Designing a nanobody against a papain family cysteine protease

Target, a papain family cysteine protease: MVKIIVDLRSKFGVARDQNPRPTCMAFAASDTHAALRPAWTPLSAEWAYYHAVKRDGGQPEDGSTLASMLAAIKSDGQPVEPEWPYIQSTPINVATWVPPKPSALFFRDHEACKAGLQDLVDQLDAGVPVLITMTLSNAFYLPDTDGVVDRNEAIDPKRRHAVVAAGHGERAGKRLVLIRNSWGGGWGLNGYAWLAEDYLTPRLIEASILTTEI

Starting nanobody, numbered sequentially rather than by an antibody scheme: QVQLQESGGGLVQAGGSLRLTCALSERTESIIELGWFRQPPGKEREFVASLWSSNGNTHYTDSVKGRFTISRDNAENTLYLQMNSLKTEDTAVYYCAADDPPYYGGESDFDYWGQGTQVTVSS

Predicted complex (target, then binder):
């Protein structure tokens, strides 16, 4: 049974689903941004992904970098989700993949964090969700009945994913970090899972927070 | 564009040590993953070690754990591979590589590669 120490899930709405597109960063960043606004309204992941991909000089199938995603949220902003709804499959004709004209855009500054377990815990203790990147393994796909991922597996540096750290707790004396994923509410505990410190620490790659509204 | 240049290869007896150096042409604060690969004679290039500069986390292939150490000197803009207790099966061309910046969600490979340095371990 997980002992919850910090739980920021109330800042978020229903977990979203990226489908089989390489858009994990767009969902993690968009949901972190939306969680900082006064009331939860999903922000357009398609808009964020489009601008990050353009800043990366890439194509819709390429994924995105953290730096370009953060720059996009800061400088290109995001409208609410209904203004450009997420497209469930990778756009084939990039000439027609263009942003609509939005009625309003929301912009957010950002700050890099150290990508360490205690650094995450410090931000979460301050009530701040953390955008993180990590490597995956097979255990990540199947959290246990408590929603915990705790299996030690070989690290594949190329299986990379982005999620939101949204809390921390412990089980049996081991620290856990609560993460919000973008694989829908059927994964884990309604789209969330607890990552054990032994699982997360060697897999953690980058971390950032969103800061001042611009 | 980052350019990578390996040095420090050579001939060494089994049980000996070598330190490989990889000079990076630019300041690399945005580089998140740096790595060493090797290509043994007649085999495909294989992963040896990597380092994430964001937090210092390191990863090693099983055959080198405890013998090889990857490290980085940001001031000198240099990646190292300290190879101790060398074995004849460590004979290979060693390459350094950088993935700058890492992409998430898509497939990516290391963006930049050095030209390689030969390591030969004699029995």
């Amino acid at each position: 049974m997980v002992k919850i120490i910090v739980d920021l899930r109330s800042k978020f709405g229903v977990a979203r689903d990226q489908n089989p597109r390489p858009t994990c960063m767009a969902f993690a960043a968009s949901d972190t941004h939306a969680a900082l606004r006064p009331a939860w309204t999903p922000l357009s992941a398609e808009w964020a992904y489009y601008h990050a991909v353009k800043r990366d000089g890439g194509q819709p199938e390429d994924g995105s970098t953290l730096a370009s995603m953060l720059a996009a949220i800061k400088s290109d902003g995001q409208p609410v989700e209904p203004e450009w709804p997420y497209i469930q499959s990778t756009p084939i004709n990039v000439a027609t993949w263009v942003p609509p004209k939005p009625s309003a855009l929301f912009f957010r500054d950002h700050e890099a964090c150290k990508a360490g377990l205690q650094d995450l815990v410090d931000q979460l203790d301050a009530g701040v969700p953390v955008l993180i990147t990590m490597t995956l393994s097979n255990a990540f796909y199947l959290p246990d009945t408590d929603g915990v991922v705790d299996r030690n597996e070989a690290i594949d540096p190329k299986r990379r994913h982005a999620v939101v750290a949204a809390g921390h707790g412990e089980r049996a004396g081991k620290r856990l970090v609560l993460i919000r994923n973008s694989w829908g509410g059927g994964w884990g505990l309604n789209g969330y899972a607890w990552l054990a410190e032994d699982y997360l620490t060697p897999r953690l790659i980058e971390a950032s927070i969103l800061t001042t509204e611009i | 564009q980052v350019q990578l240049q390996e040095s420090g290869g050579g001939l060494v007896q089994a049980g000996g040590s070598l330190r490989l150096t990889c000079a990076l042409s630019e300041r690399t604060e945005s580089i998140i993953e740096l790595g060493w690969f090797r290509q043994p004679p007649g085999k495909e290039r294989e992963f040896v070690a990597s380092l994430w500069s964001s937090n210092g986390n390191t990863h090693y292939t099983d055959s080198v754990k405890g013998r090889f150490t990857i490290s980085r000197d940001n001031a000198e803009n240099t990646l190292y591979l300290q190879m101790n207790s060398l074995k004849t099966e460590d004979t290979a061309v060693y390459y350094c590589a950088a993935d700058d910046p890492p992409y998430y969600g898509g497939e990516s490979d290391f963006d930049y590669w050095g030209q390689g340095t030969q390591v030969t371990v004699s029995s």

None of these binders has been made or tested; all structures and binding effects are predictions.

1. Binder E33 forms a salt bridge with target R160. Binder Y104 rests against target M25, T133, R160 and E206, hydrogen-bonding to T133, E206 and, backbone to backbone, S64. What does E33K+Y104F do to complex formation? Prediction: it is strongly disfavoured. No reliable bound arrangement emerges. Lysine facing arginine and the missing tyrosine hydroxyl are both plausible causes.

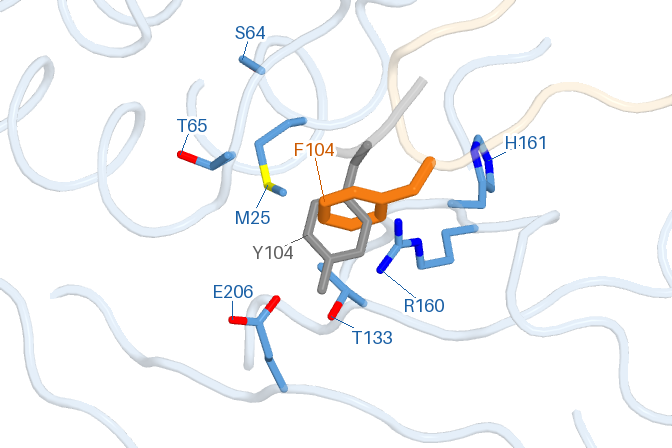
Y104F near target M25, T133, R160 and E206, with the old side chain gray, the new orange and target residues blue. Dashes in these pictures mark polar contacts in a single prediction; a bond that most other predictions lack is treated as absent in the text.

2. Binder D99 forms a salt bridge with target R160, and binder S108 hydrogen-bonds to it. Could D99E+S108Y give a tighter hold? Prediction: yes, tighter, and this candidate becomes the current lead. E99 keeps the bridge, while Y108 lies against target K158 and R160. Longer reach or added packing may help.

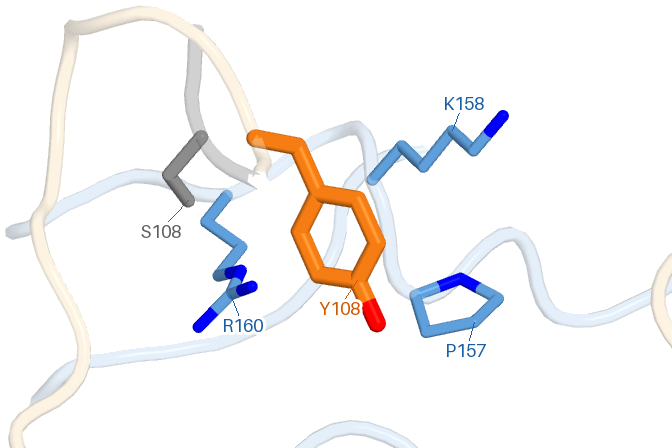
S108Y beside target P157, K158 and R160.

3. Binder N57 hydrogen-bonds to the backbone of target T201; binder E107 has no lasting contact. Does binding go down after N57V+E107A? Prediction: yes, it falls. V57 touches target P202, and A107 makes no steady contact either. Valine's side chain cannot hydrogen-bond, the likelier cause, though removing a charge could also matter.

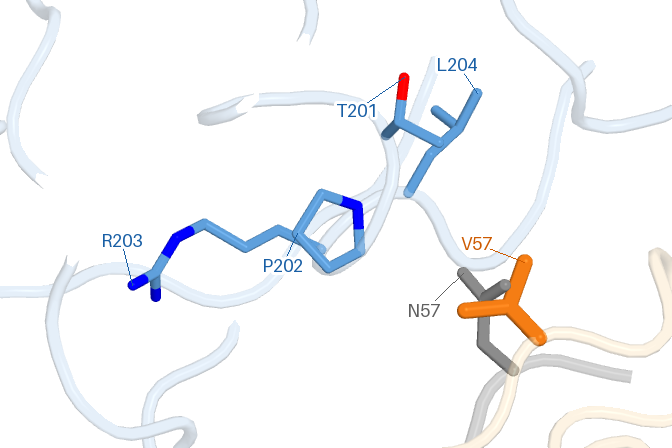
N57V near target T201 and P202.

4. Binder I32 grazes target I205 and E206, while binder N57 bonds to target T201's backbone. How does I32T+N57H affect complex formation? Prediction: it is heavily disfavoured. The nanobody finds no convincing placement. Histidine may not reproduce asparagine's bonding geometry, but the more polar T32 could share the blame.

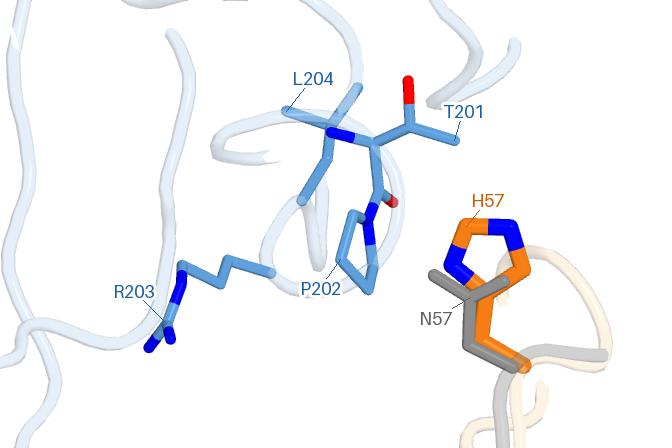
N57H near target T201 through L204.

5. Binder Y103 contacts target D56, S64 and T65, bonding to D56's backbone; binder Y104 sits against target M25, T133, R160 and E206. Could Y103I+Y104D tighten the hold? Prediction: no, it loosens. I103 takes over much of Y104's site, and D104 moves to target Q18, P22, T23 and C24. The binder's CDR3 loop seems to slip by a residue, giving up the tyrosine's bonds to T133 and E206.

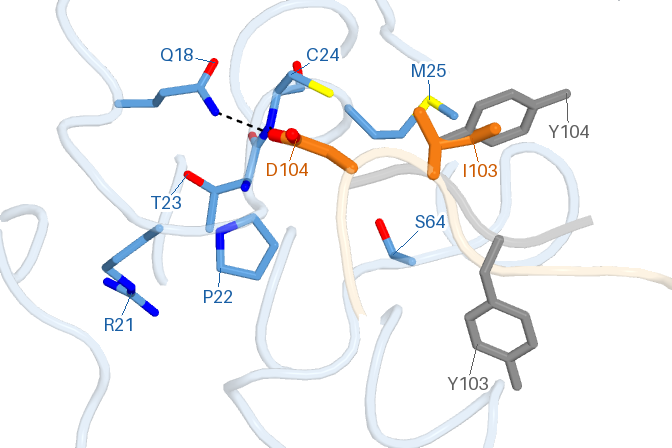
Y103I+Y104D near target Q18, P22, C24, M25 and S64.

6. Binder H59 touches target I155 and bonds to P202's backbone, near binder N57's bond to target T201. Does N57S+H59Y reduce binding? Prediction: yes, sharply. S57 only brushes P202, Y59 rests on target I155 and P157, and binder W52 loses target L204. The new packing apparently cannot replace the hydrogen bonds to the target's backbone.

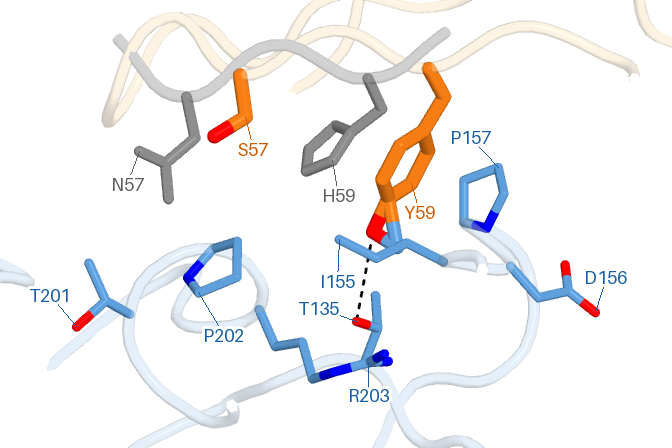
N57S+H59Y near target I155, P157, T201 and P202.

7. Binder Y103 lies along target D56, S64 and T65, and binder G106 skims target P22, E61, D62 and G63. What follows for complex formation with Y103T+G106D? Prediction: it is strongly disfavoured. No dependable pose is found. Aspartate may be repelled by E61 and D62, or the loop may need glycine's flexibility; threonine's share is unknown.

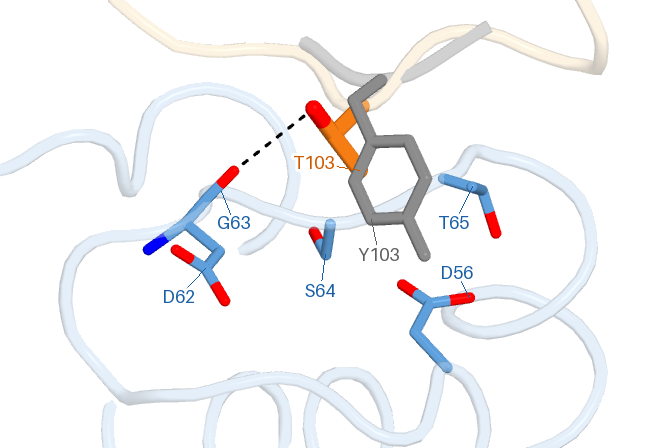
Y103T near target D56, S64 and T65.

8. Binder S54 bonds to the backbone of target I205, and binder P101 rests on target T65. Could S54N+P101G strengthen the hold? Prediction: no, it is much looser. N54 keeps the bond, but G101 scarcely reaches T65. Glycine may leave the loop too floppy, though these modest contact changes do not fully explain the drop.

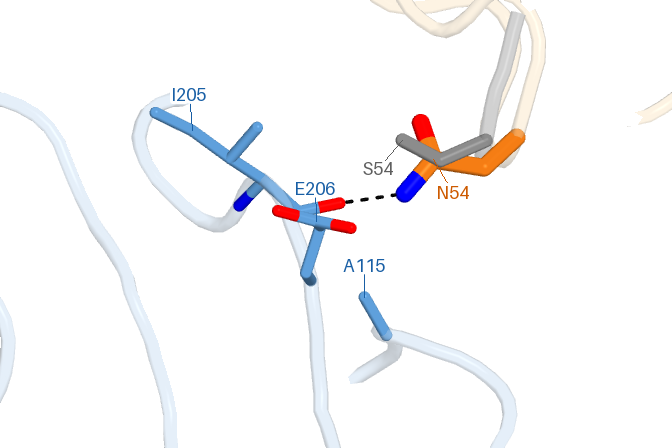
S54N beside target A115, I205 and E206.

9. Binder Y103 covers target D56, S64 and T65, while binder Y104 hydrogen-bonds to target T133 and E206. Does binding fall with Y103R+Y104L? Prediction: yes, steeply. The model yields no trustworthy complex. Leucine has neither ring nor hydroxyl, which may outweigh any attraction between arginine and the target's nearby acids.

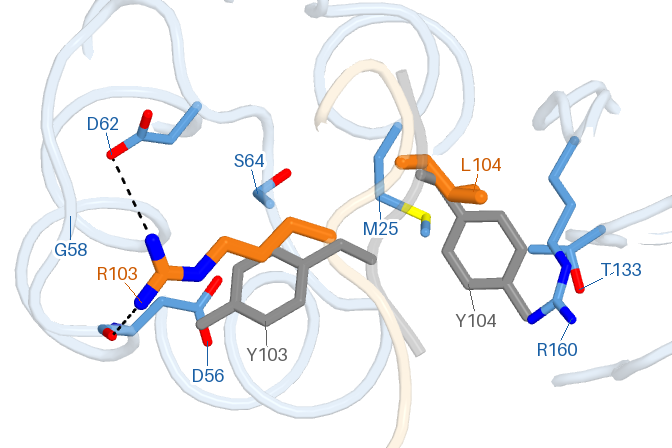
Y103R+Y104L near target M25, D56, D62, T133 and R160.

10. Binder N55 bonds to the backbones of target A115 and L204; binder Y108 leans on target K158 and R160. How does complex formation respond to N55W+Y108N? Prediction: it is greatly disfavoured. No clear binding mode appears. Tryptophan probably fits poorly where a small amide bonded, though position 108 also loses its ring.

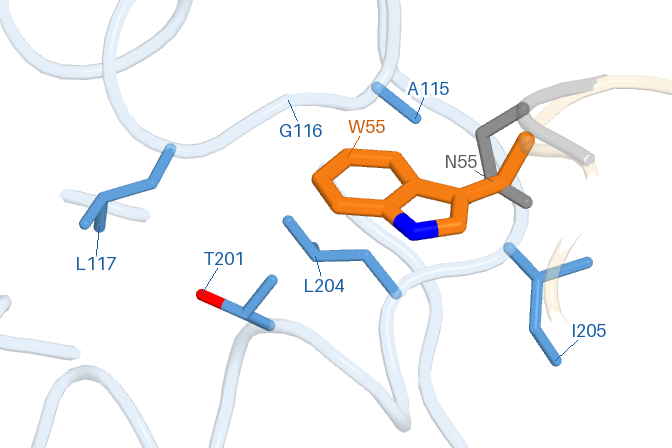
N55W near target A115 and L204.

11. Binder P101 touches target T65, and binder Y104 nestles among target M25, T133, R160 and E206. Could P101Q+Y104L give a firmer hold? Prediction: no, a far weaker one. No pose is convincing. Leucine at 104 is shared with candidate 9, casting suspicion on it without clearing glutamine.

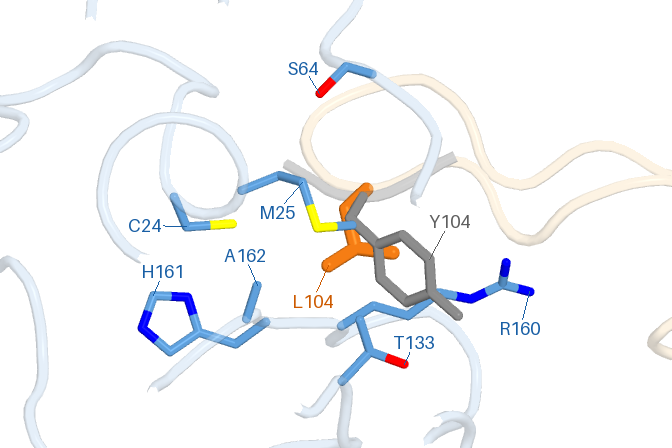
Y104L near target M25, T133 and R160.

12. Binder N55 links to the backbones of target A115 and L204, and binder Y108 contacts target K158 and R160. Does N55S+Y108W lower binding? Prediction: yes, greatly. W108 adds target P157, and binder W52 and N57 gain contacts too. Yet S55 loses the bond to A115, and binder S54 its bond to target I205, suggesting that these particular bonds matter more than extra contact.

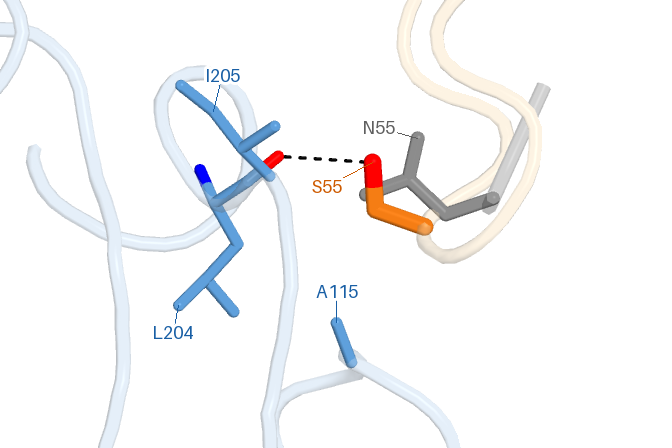
N55S beside target A115, L204 and I205.

13. Binder W52 lies against target T135, R203, L204 and I205; binder E99 pairs with target R160. What does W52F+E99D mean for complex formation? Prediction: it is disfavoured. F52 retains only L204 and I205. D99 keeps the salt bridge, but binder Y108 loses target K158. Either the smaller ring or the shorter acid could be responsible.

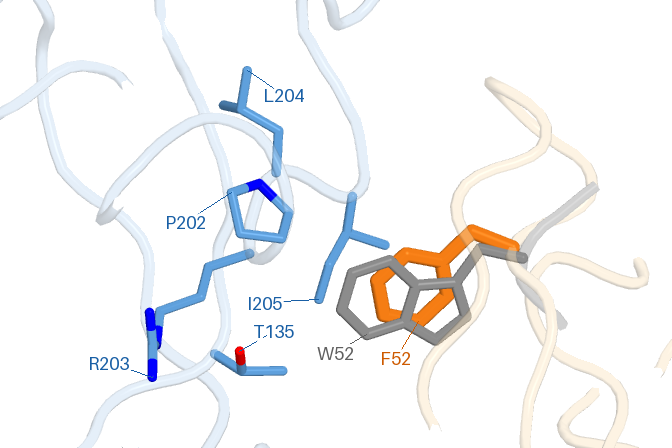
W52F near target T135, L204 and I205.

14. Binder W52 again starts against target T135 and R203 through I205, with binder Y108 on target K158 and R160. Could W52F+Y108S tighten the hold? Prediction: yes, it tightens, and this becomes the current lead. F52 meets target T135, P157 and I205, while S108 makes only glancing contact. Binder N57 gains target P202 and a bond to L204's backbone, and binder Y104 reaches I205. Smaller side chains may let the binder settle differently. Comparison with candidate 13 shows that F52's value depends on positions 99 and 108.

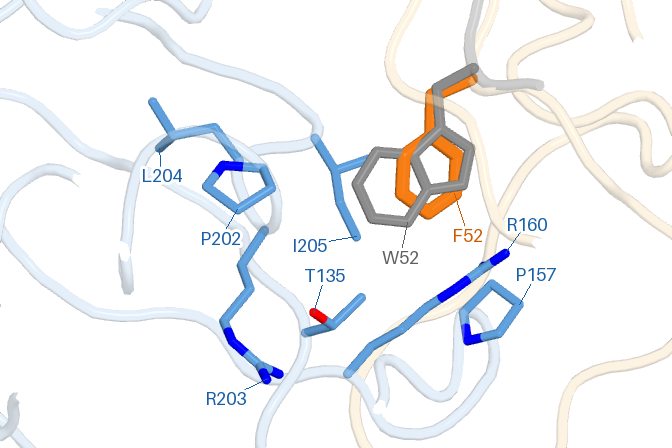
W52F near target T135, P157 and I205.

15. Binder P101 sits on target T65. Binder Y103 contacts target D56, S64 and T65, and its backbone bonds to target R160. Does binding decline after P101N+Y103P? Prediction: no, it rises, and both swaps join the current lead. N101 keeps T65, P103 lies on target G63 and S64, and binder Y104 loses target I205. The contacts do not explain the gain; moving the proline may favour the loop's bound shape.

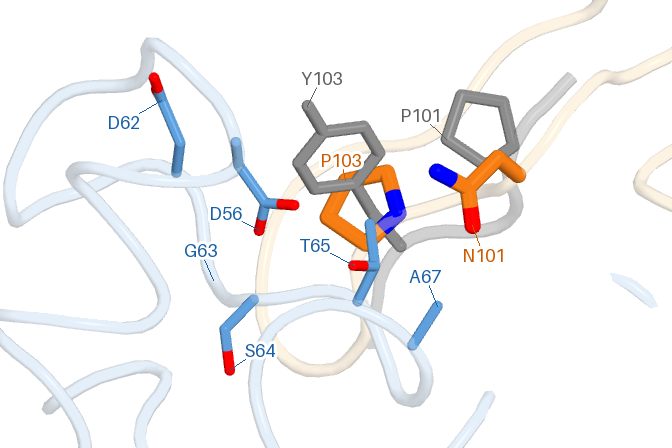
P101N+Y103P near target G63, S64 and T65.

16. Binder E33 now forms salt bridges with target K158 and R160, while binder Y104 still occupies its site by target M25, T133 and E206. What does E33L+Y104S do to complex formation? Prediction: it is disfavoured. L33 touches target P157 and K158, and S104 keeps only the backbone bond to target S64. Binder P102 and S108 gain contacts, apparently too little to replace the charge pairing and the tyrosine.

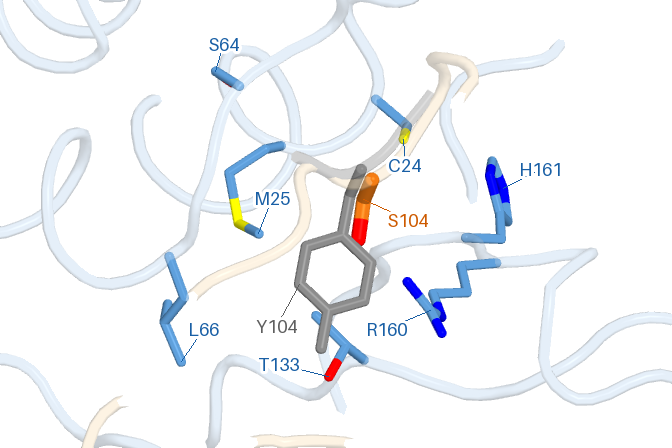
Y104S near target M25, S64, T133 and R160.

The best design is candidate 15, which carries W52F+D99E+P101N+Y103P and is predicted, with a confidently modelled interface, to bind far better than the start.

Final nanobody: QVQLQESGGGLVQAGGSLRLTCALSERTESIIELGWFRQPPGKEREFVASLFSSNGNTHYTDSVKGRFTISRDNAENTLYLQMNSLKTEDTAVYYCAAEDNPPYGGESDFDYWGQGTQVTVSS

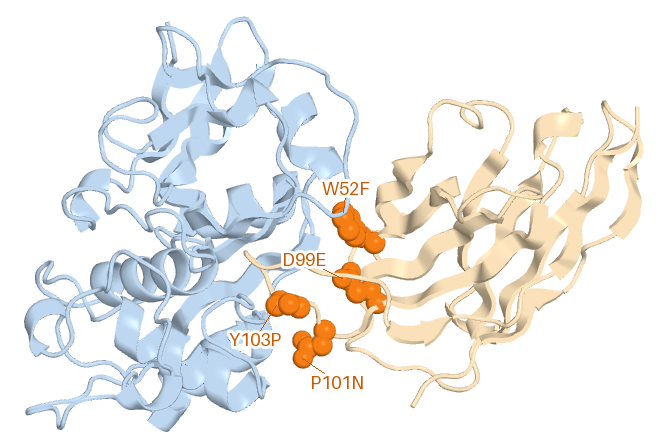
The final complex, with the target pale blue, the binder pale orange and side chains that differ from the start as orange spheres.

What does this target want? Swaps came in pairs, so individual roles remain inferences. The predictions favour glutamates at binder positions 33 and 99, facing target K158 and R160, and tyrosine at 104, packing by target M25 and bonding to T133 and E206. In CDR2, they favour compact polar S54, N55 and N57, which bond to the target's backbone at A115, T201, P202, L204 and I205, with H59 against target I155 and P157. Binder F52 suits target T135, P157 and I205 when accompanied by E99 and S108, and binder N101 with P103 suits target G63 through T65.

The predictions argue against replacing binder Y104, removing the negative charge at 33, trading CDR2's hydrogen bonds for bulk, or placing an acid at 106, near target E61 and D62.